Engineer: The target is the FAD assembly factor SdhE from Gammaproteobacteria.

Target sequence: MTSISKIRWQCRRGMRELDELLSSYLENKYQETSDKEKIAFNELLELSDPELVKLLLTPYQSDVPLINEMVGKIKKTKL

Starting nanobody: EVQLQASGGGLVQAGGSLRLSCAASRSISDFFAMGWYRQAPGKQRELVASILRGGVTDYPDSVKGRFAISRDNAENTVYLQMNSLKPEDTAVYYCNTGVSIFTNFWGQGTQVTVSS

This is the structural model for those sequences.
């Protein structure tokens, strides 16, 4: 089980664009997402920084539709 | 490298069940995602089930409630239980594993044919 404090810490990757995207999503959308979406976000946070860059900062599409859906929501939150 | 061997396909009447197996050549416990895909003749390959490392599963509406993906880390195997099969489920079924988002491996397909 992952606490909100650990999740918030994992959003801080030391790269401004990643940190802003992840932290904005966490503070503005995460709590209203489904349990499945929460778990998927937690798994996404376990990825390496190069993997996160590819998912969030390029047009890459994962083979896992739930991940693509979540990535789309994260990108939109930055508005 | 990971080798994946899919098996369990065959001919089944509508309403029947099949269980597909995908055996991996090494441990699957740390794989980011694993999934089952299918491709019918003349159609695009589509995802029918996925499972994340954390255990979250996902299914398209066309199979939700009928198909169940699971994994057995001790046996390095991913399963697809297919119930209430329909003729439109006829396809070659492939398993895929994503060790990371950079690296995916595909198994050989196994044919599933559902007669009316």
């Amino acid at each position: 089980m992952t606490s909100i404090s650990k999740i918030r810490w994992q959003c801080r990757r030391g790269m401004r664009e990643l940190d802003e995207l992840l932290s904005s999503y966490l503070e503005n959308k995460y709590q209203e997402t489904s349990d499945k979406e929460k778990i998927a976000f937690n798994e996404l946070l376990e990825l390496s920084d190069p993997e996160l860059v590819k998912l969030l900062l390029t047009p890459y599409q994962s083979d896992v539709p739930l991940i693509n859906e979540m990535v789309g929501k994260i990108k939109k939150t930055k508005l | 490298e990971v080798q994946l061997q899919a098996s369990g396909g065959g001919l089944v009447q509508a309403g029947g069940s099949l269980r597909l197996s995908c055996a991996a050549s090494r441990s699957i416990s740390d794989f980011f995602a694993m999934g089952w895909y299918r491709q019918a003749p003349g159609k695009q390959r589509e995802l029918v089930a996925s499972i994340l490392r954390g255990g979250v599963t996902d299914y398209p509406d066309s199979v939700k409630g009928r198909f169940a993906i699971s994994r057995d880390n001790a046996e390095n195997t991913v399963y697809l239980q297919m119930n209430s099969l329909k003729p439109e489920d006829t396809a070659v079924y492939y398993c895929n594993t994503g060790v990371s988002i950079f690296t995916n491996f595909w198994g050989q397909g196994t044919q599933v044919t559902v007669s009316s």

Analyst: Every structure and binding outcome here is predicted, and none is measured.

Engineer: Numbering sequentially along each chain, what do Val56His and Thr57Met do in the binder's CDR2?

Analyst: This mutant ranks lower than the starting sequence. Val56 lies against target Lys36 and Ile39, and Thr57 makes a backbone hydrogen bond to that lysine. The mutant has no reliable bound model, and the two changes cannot be judged separately.

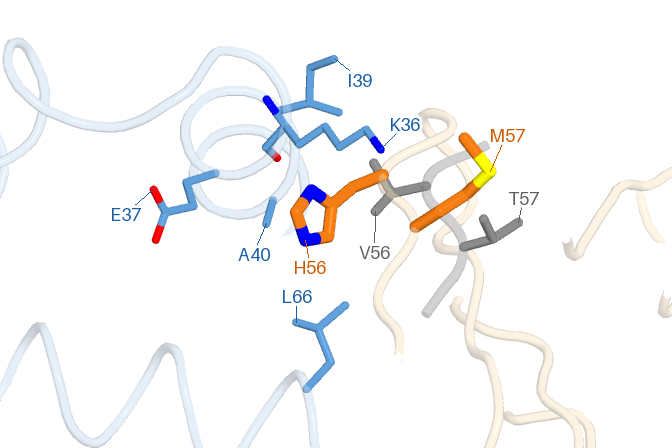
Val56His and Thr57Met near target Lys36 and Ile39, with old side chains gray, new ones orange and target residues blue. Only one of the repeated predictions is pictured each time, with dashes for its possible hydrogen bonds; the discussion ignores those that don't recur across predictions.

Engineer: What about Leu52Met with Asp58Val, in the same loop?

Analyst: The predicted effect is negative. In the parent sequence, Leu52 touches target Ala40 and Asp58 forms a salt bridge with target Lys36. Valine cannot keep that charge pair, which may contribute, but the mutant's placement is uncertain.

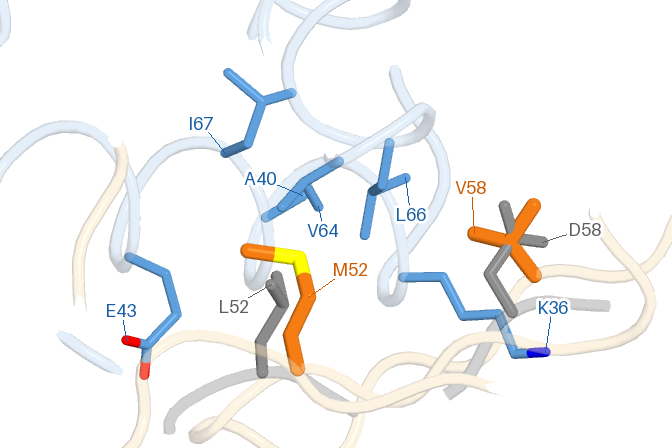
Leu52Met and Asp58Val beside target Lys36, Ala40 and Leu66.

Engineer: And Leu52Val alone?

Analyst: It is predicted to diminish binding. No dependable pose emerges, so I can only infer that the shorter valine fits the surface around target Ala40 less well than leucine.

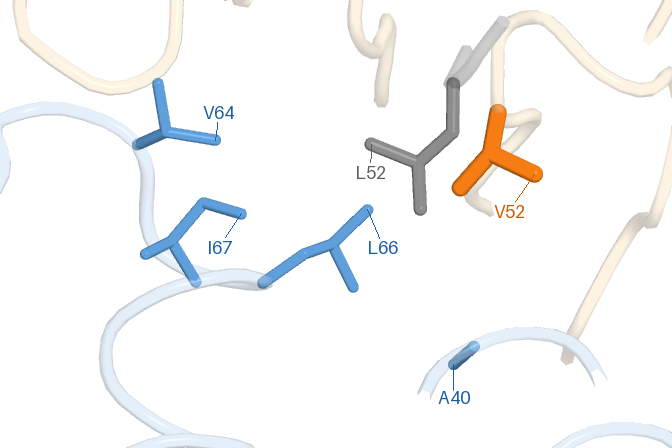
Leu52Val with target Ala40, Val64, Leu66 and Ile67.

Engineer: How does Arg53Asn fare next door?

Analyst: It ranks lower. Arg53 forms a salt bridge with target Glu43, and asparagine has neither its charge nor its reach. That is a plausible cause, though the mutant's contacts are unresolved.

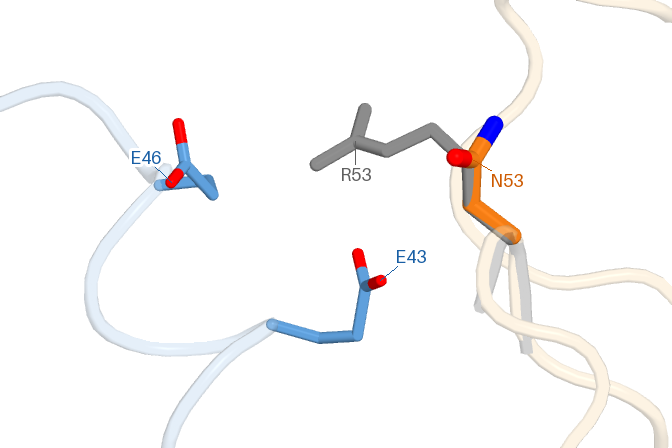
Arg53Asn, laid onto the earlier design's pose, near target Glu43 and Glu46.

Engineer: Suppose Gly54Ser comes with Val56Trp.

Analyst: The pair is expected to reduce affinity. The backbone of Gly54 hydrogen bonds to target Glu43, while Val56 rests on target Lys36 and Ile39. Tryptophan may be too bulky against this helix, but with two changes and no trustworthy pose, the cause stays open.

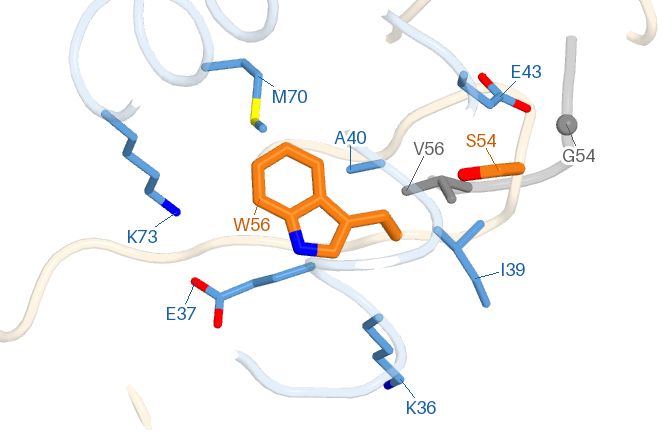
Gly54Ser and Val56Trp near target Lys36, Ile39, Ala40 and Glu43.

Engineer: What does Ser100Asn do in CDR3?

Analyst: It ranks higher and joins the parent sequence. Both polar side chains only graze target Glu51, so the contacts do not explain the gain.

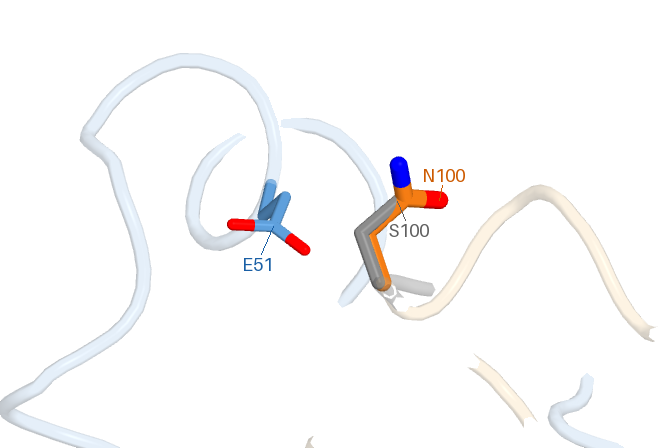
Ser100Asn beside target Glu51.

Engineer: And Gly98His, also in CDR3?

Analyst: This change is predicted to boost binding and is carried forward. Glycine has no steady contact, whereas histidine leans on Val64 in a target loop. The ring probably fills unused space, outweighing the loss of contact between binder Phe32 and target Glu43.

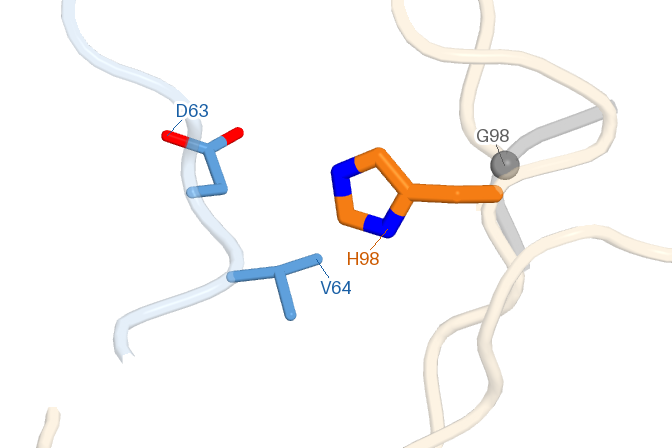
Gly98His with target Asp63 and Val64.

Engineer: Back in CDR2, what comes of Gly54Lys?

Analyst: It ranks about the same, so glycine stays. Lysine keeps the backbone hydrogen bond to target Glu43, lies along Glu43 and Glu46, and forms a salt bridge with the latter. However, binder Arg53 trades its Glu43 salt bridge for a backbone hydrogen bond, and binder Leu52 leaves target Ala40 and Ile67 for Glu43. The gains and losses may cancel.

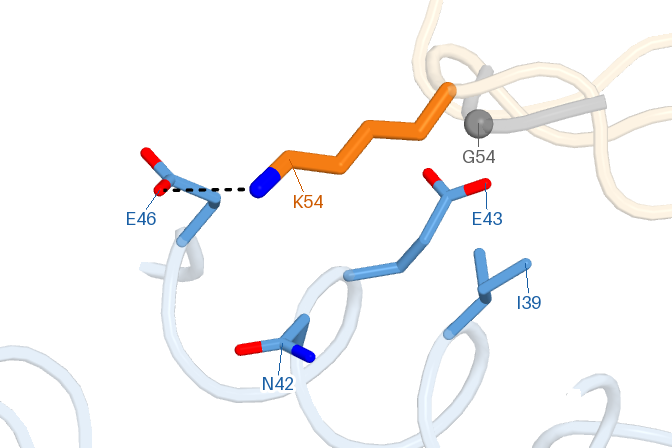
Gly54Lys near target Ile39, Asn42, Glu43 and Glu46.

Engineer: How about Val56Leu together with Asp58Tyr?

Analyst: The predicted effect is positive, and both enter the parent sequence. Leu56 keeps target Lys36 and Ile39 and exchanges Leu66 for Ala40. Tyr58 gives up the Lys36 salt bridge and covers target Pro65 and Leu66. Burying this nonpolar surface may repay the other losses: binder Tyr37's hydrogen bond to the target Asp63 backbone, and binder Leu52's contacts with target Ala40 and Ile67. Neither change can take the credit alone.

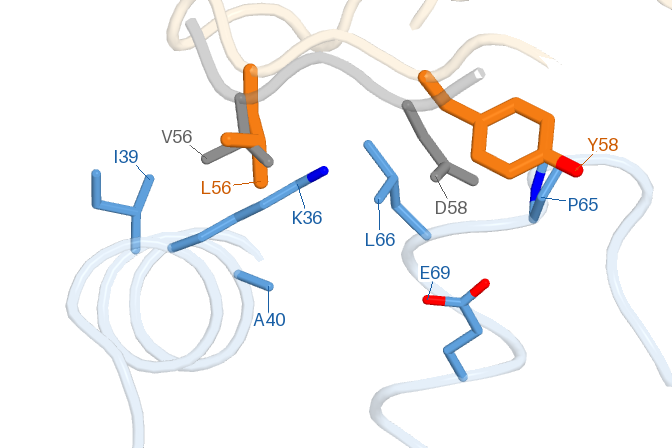
Val56Leu and Asp58Tyr with target Lys36, Ile39, Ala40, Pro65 and Leu66.

Engineer: What happens with Tyr58Leu?

Analyst: The mutant ranks far lower. Leucine still meets target Pro65 and Leu66, but binder Ala33 loses target Val64 and binder Leu52 loses Leu66, while binder Phe102 gains target Tyr60. A broad ring may seat this region better than a branched aliphatic chain.

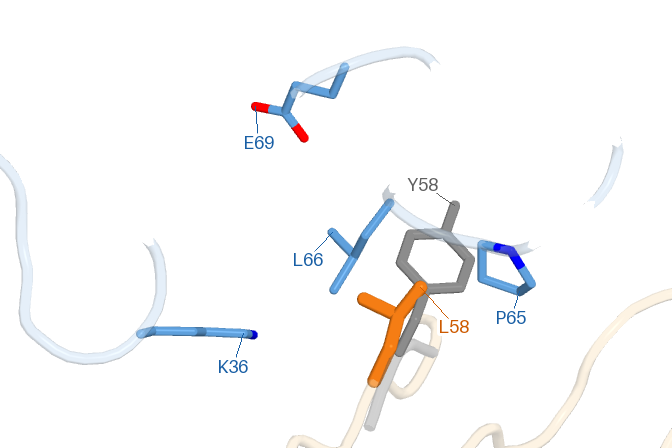
Tyr58Leu beside target Pro65, Leu66 and Glu69.

Engineer: And Leu56Met?

Analyst: It is expected to reduce affinity sharply. Methionine keeps target Lys36 and reaches Leu66 but loses Ile39 and Ala40. Both side chains are hydrophobic and similar in size, which suggests that shape matters against this helix.

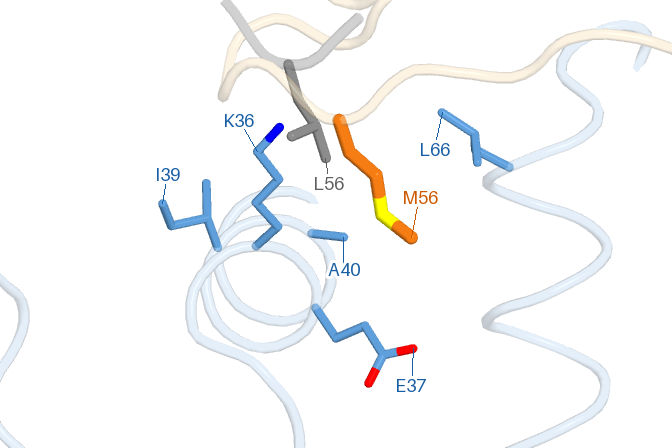
Leu56Met among target Lys36, Ile39, Ala40 and Leu66.

Engineer: Where does Tyr58Met land?

Analyst: It ranks lower than the parent sequence. Target Pro65 and Leu66 remain in contact. Binder Ile101 loses its backbone hydrogen bond to target Tyr60 but gains Val64, and binder Phe102 picks up Tyr60. As with leucine, touching the same partners seems not to replace tyrosine's flat face.

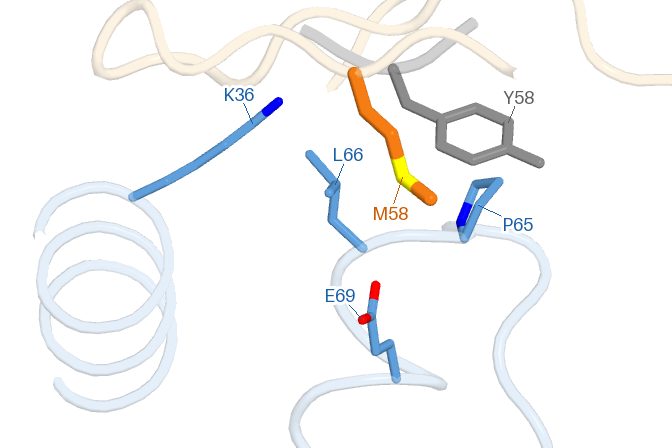
Tyr58Met near target Pro65, Leu66 and Glu69.

Engineer: What about Leu52Lys in CDR2 with Ile101His in CDR3?

Analyst: The predicted effect is strongly negative. Leu52 contacts target Leu66. Ile101 nestles among target Leu47, Glu51, Leu55, Tyr60 and Ile67, with backbone hydrogen bonds to Glu51 and Tyr60. Both changes put polar groups into largely nonpolar surroundings, so either could be responsible, and the mutant cannot be placed reliably.

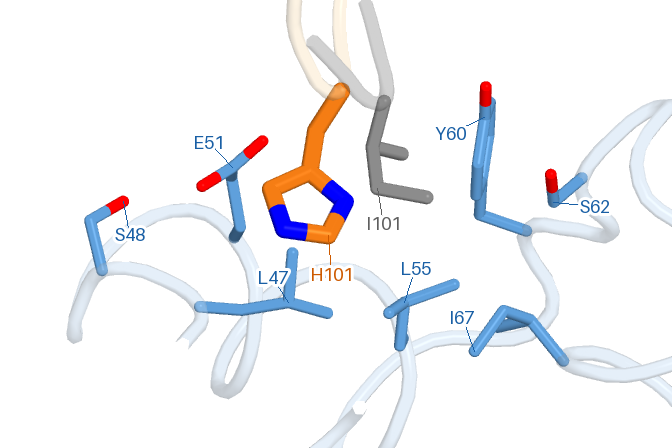
Ile101His, laid onto the earlier design's pose, among target Leu47, Glu51, Leu55, Tyr60 and Ile67.

Engineer: And Ile101Leu by itself?

Analyst: The predicted effect is neutral, and isoleucine stays. Leucine retains target Glu51, including the hydrogen bond, and Leu55, but loses Leu47, Tyr60 and Ile67. Binder Phe102 gains Tyr60, perhaps compensating.

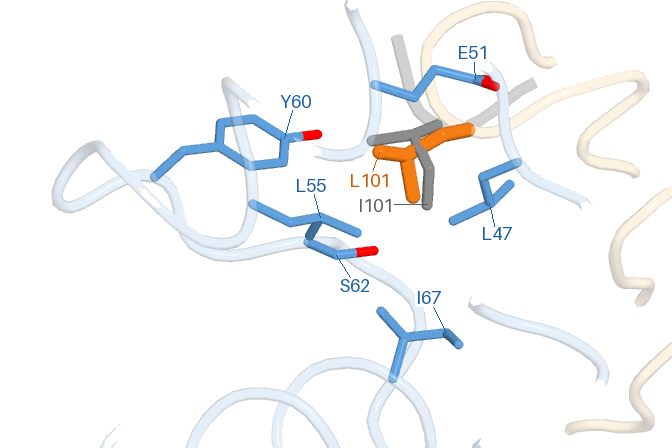
Ile101Leu with target Leu47, Glu51, Leu55 and Tyr60.

Engineer: What does Gly54Ala do in CDR2?

Analyst: It is expected to enhance affinity, so the parent sequence takes it. Packing against target Glu43 replaces the backbone hydrogen bond there, and binder Ile101 loses its bond to target Tyr60. The methyl group may add contact or steady the loop without the rearrangement seen with lysine.

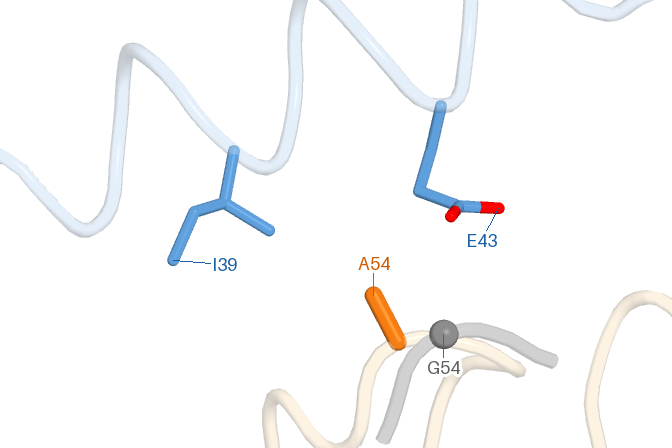
Gly54Ala beside target Ile39 and Glu43.

Engineer: How does Asn104Ser fare in CDR3?

Analyst: Predicted binding is essentially unchanged, and the change is not kept. Asparagine only brushes target Asp63, and serine has no lasting contact. Binder Ile101 loses target Ile67 at no evident cost.

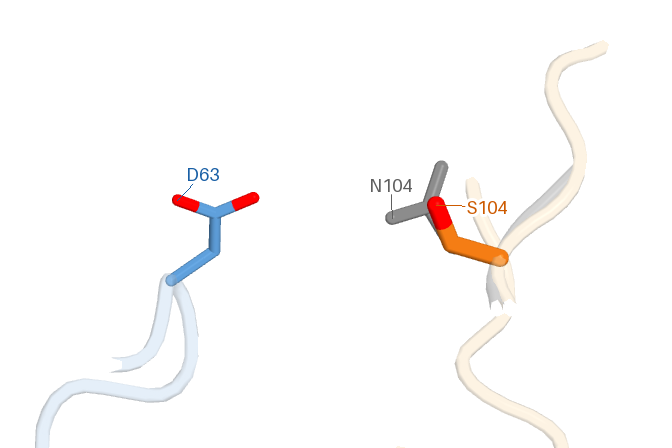
Asn104Ser near target Asp63.

Engineer: Suppose CDR2 takes Ser50Gly and Tyr58Arg.

Analyst: Together they are predicted to diminish binding greatly. Glycine loses serine's faint contact with target Pro65. Arginine keeps target Leu66 and forms a salt bridge with Glu69 but leaves Pro65, and binder Ile101 loses target Tyr60. Uncovering the proline may cost more than the charge pair returns, though neither change is isolated.

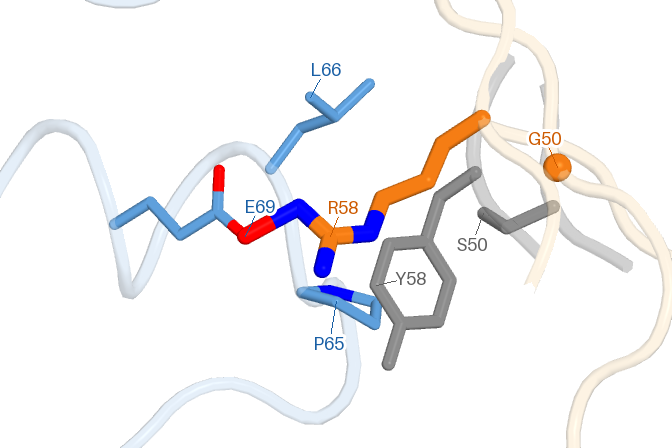
Ser50Gly and Tyr58Arg with target Pro65, Leu66 and Glu69.

Engineer: What about Phe32Leu in CDR1 with Thr57Ala in CDR2?

Analyst: This mutant ranks higher and becomes the parent sequence. Leu32 keeps target Leu47 and Ile67 but drops Val64. Thr57 skims target Lys36 and Leu66, and alanine skims only Leu66. Binder Ser50 settles on target Pro65, while binder Leu56 loses target Ala40. Binder Ile101 regains its backbone hydrogen bond to target Tyr60 but stops packing against that residue and Leu47. The smaller side chains may let the loops reseat, but their separate roles are unknown.

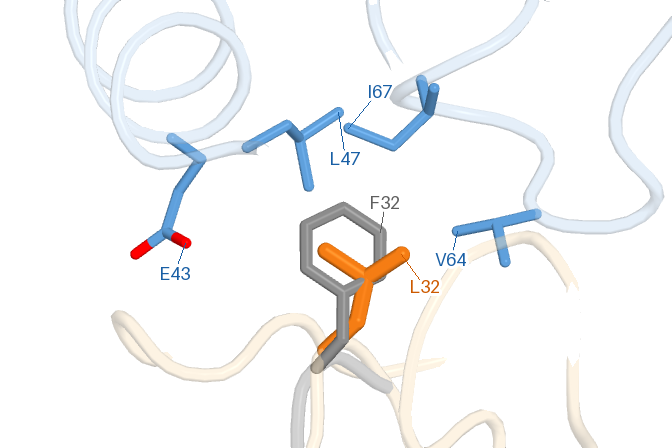
Phe32Leu among target Glu43, Leu47, Val64 and Ile67.

Engineer: And Ile101Arg in CDR3?

Analyst: It ranks far lower. Ile101 sits against target Glu51, Lys54 and Leu55, with backbone hydrogen bonds to Glu51 and Tyr60. Arginine yields no convincing complex. A long, charged side chain probably fits poorly here, even with a glutamate nearby.

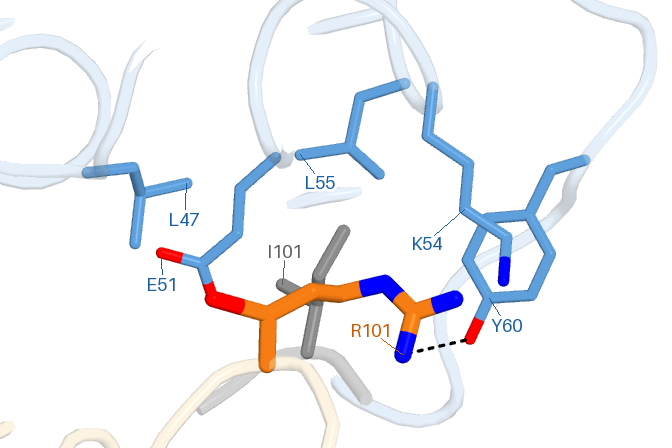
Ile101Arg near target Leu47, Glu51, Lys54, Leu55 and Tyr60.

Engineer: Which design is best overall?

Analyst: The one carrying Phe32Leu, Gly54Ala, Val56Leu, Thr57Ala, Asp58Tyr, Gly98His and Ser100Asn. It ranks far higher than the start, and its interface is predicted with confidence.

Final sequence: EVQLQASGGGLVQAGGSLRLSCAASRSISDFLAMGWYRQAPGKQRELVASILRAGLAYYPDSVKGRFAISRDNAENTVYLQMNSLKPEDTAVYYCNTHVNIFTNFWGQGTQVTVSS

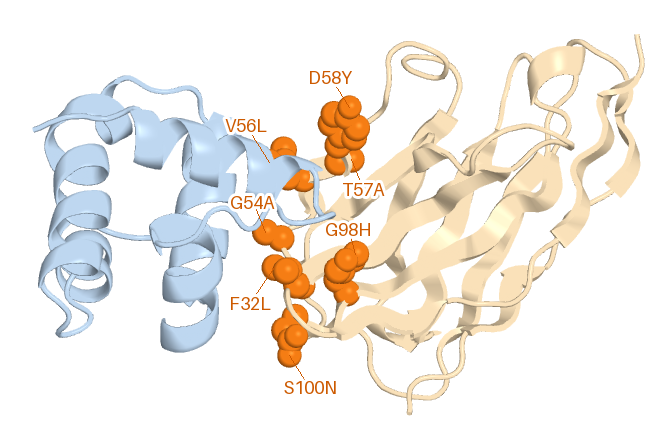
The whole final complex, with the target pale blue, the binder pale orange and side chains that differ from the start as orange spheres.

Engineer: So what does this target want from a binder?

Analyst: The predictions favor closely fitted nonpolar contacts supported by a few polar ones. In CDR2, that means tyrosine at 58 over target Pro65 and Leu66, leucine at 56 against target Lys36 and Ile39, and leucine at 52. Target Glu43 is best served by a salt bridge from Arg53 and a small alanine at 54.

Elsewhere they favor histidine at 98 on target Val64, and isoleucine or leucine at 101 against target Leu55, with its backbone bonded to Glu51. Asn100 is preferred for unclear reasons. The best model also has Leu32 on target Leu47 and Ile67, and Phe102 on target Pro50, Glu51 and Lys54, though neither is assessed alone.

They disfavor arginine at 101, methionine at 56, leucine or methionine at 58, valine at 52 and asparagine at 53. Nor is a new salt bridge enough: neither mutant that forms one is predicted to boost binding, and both give up existing contacts.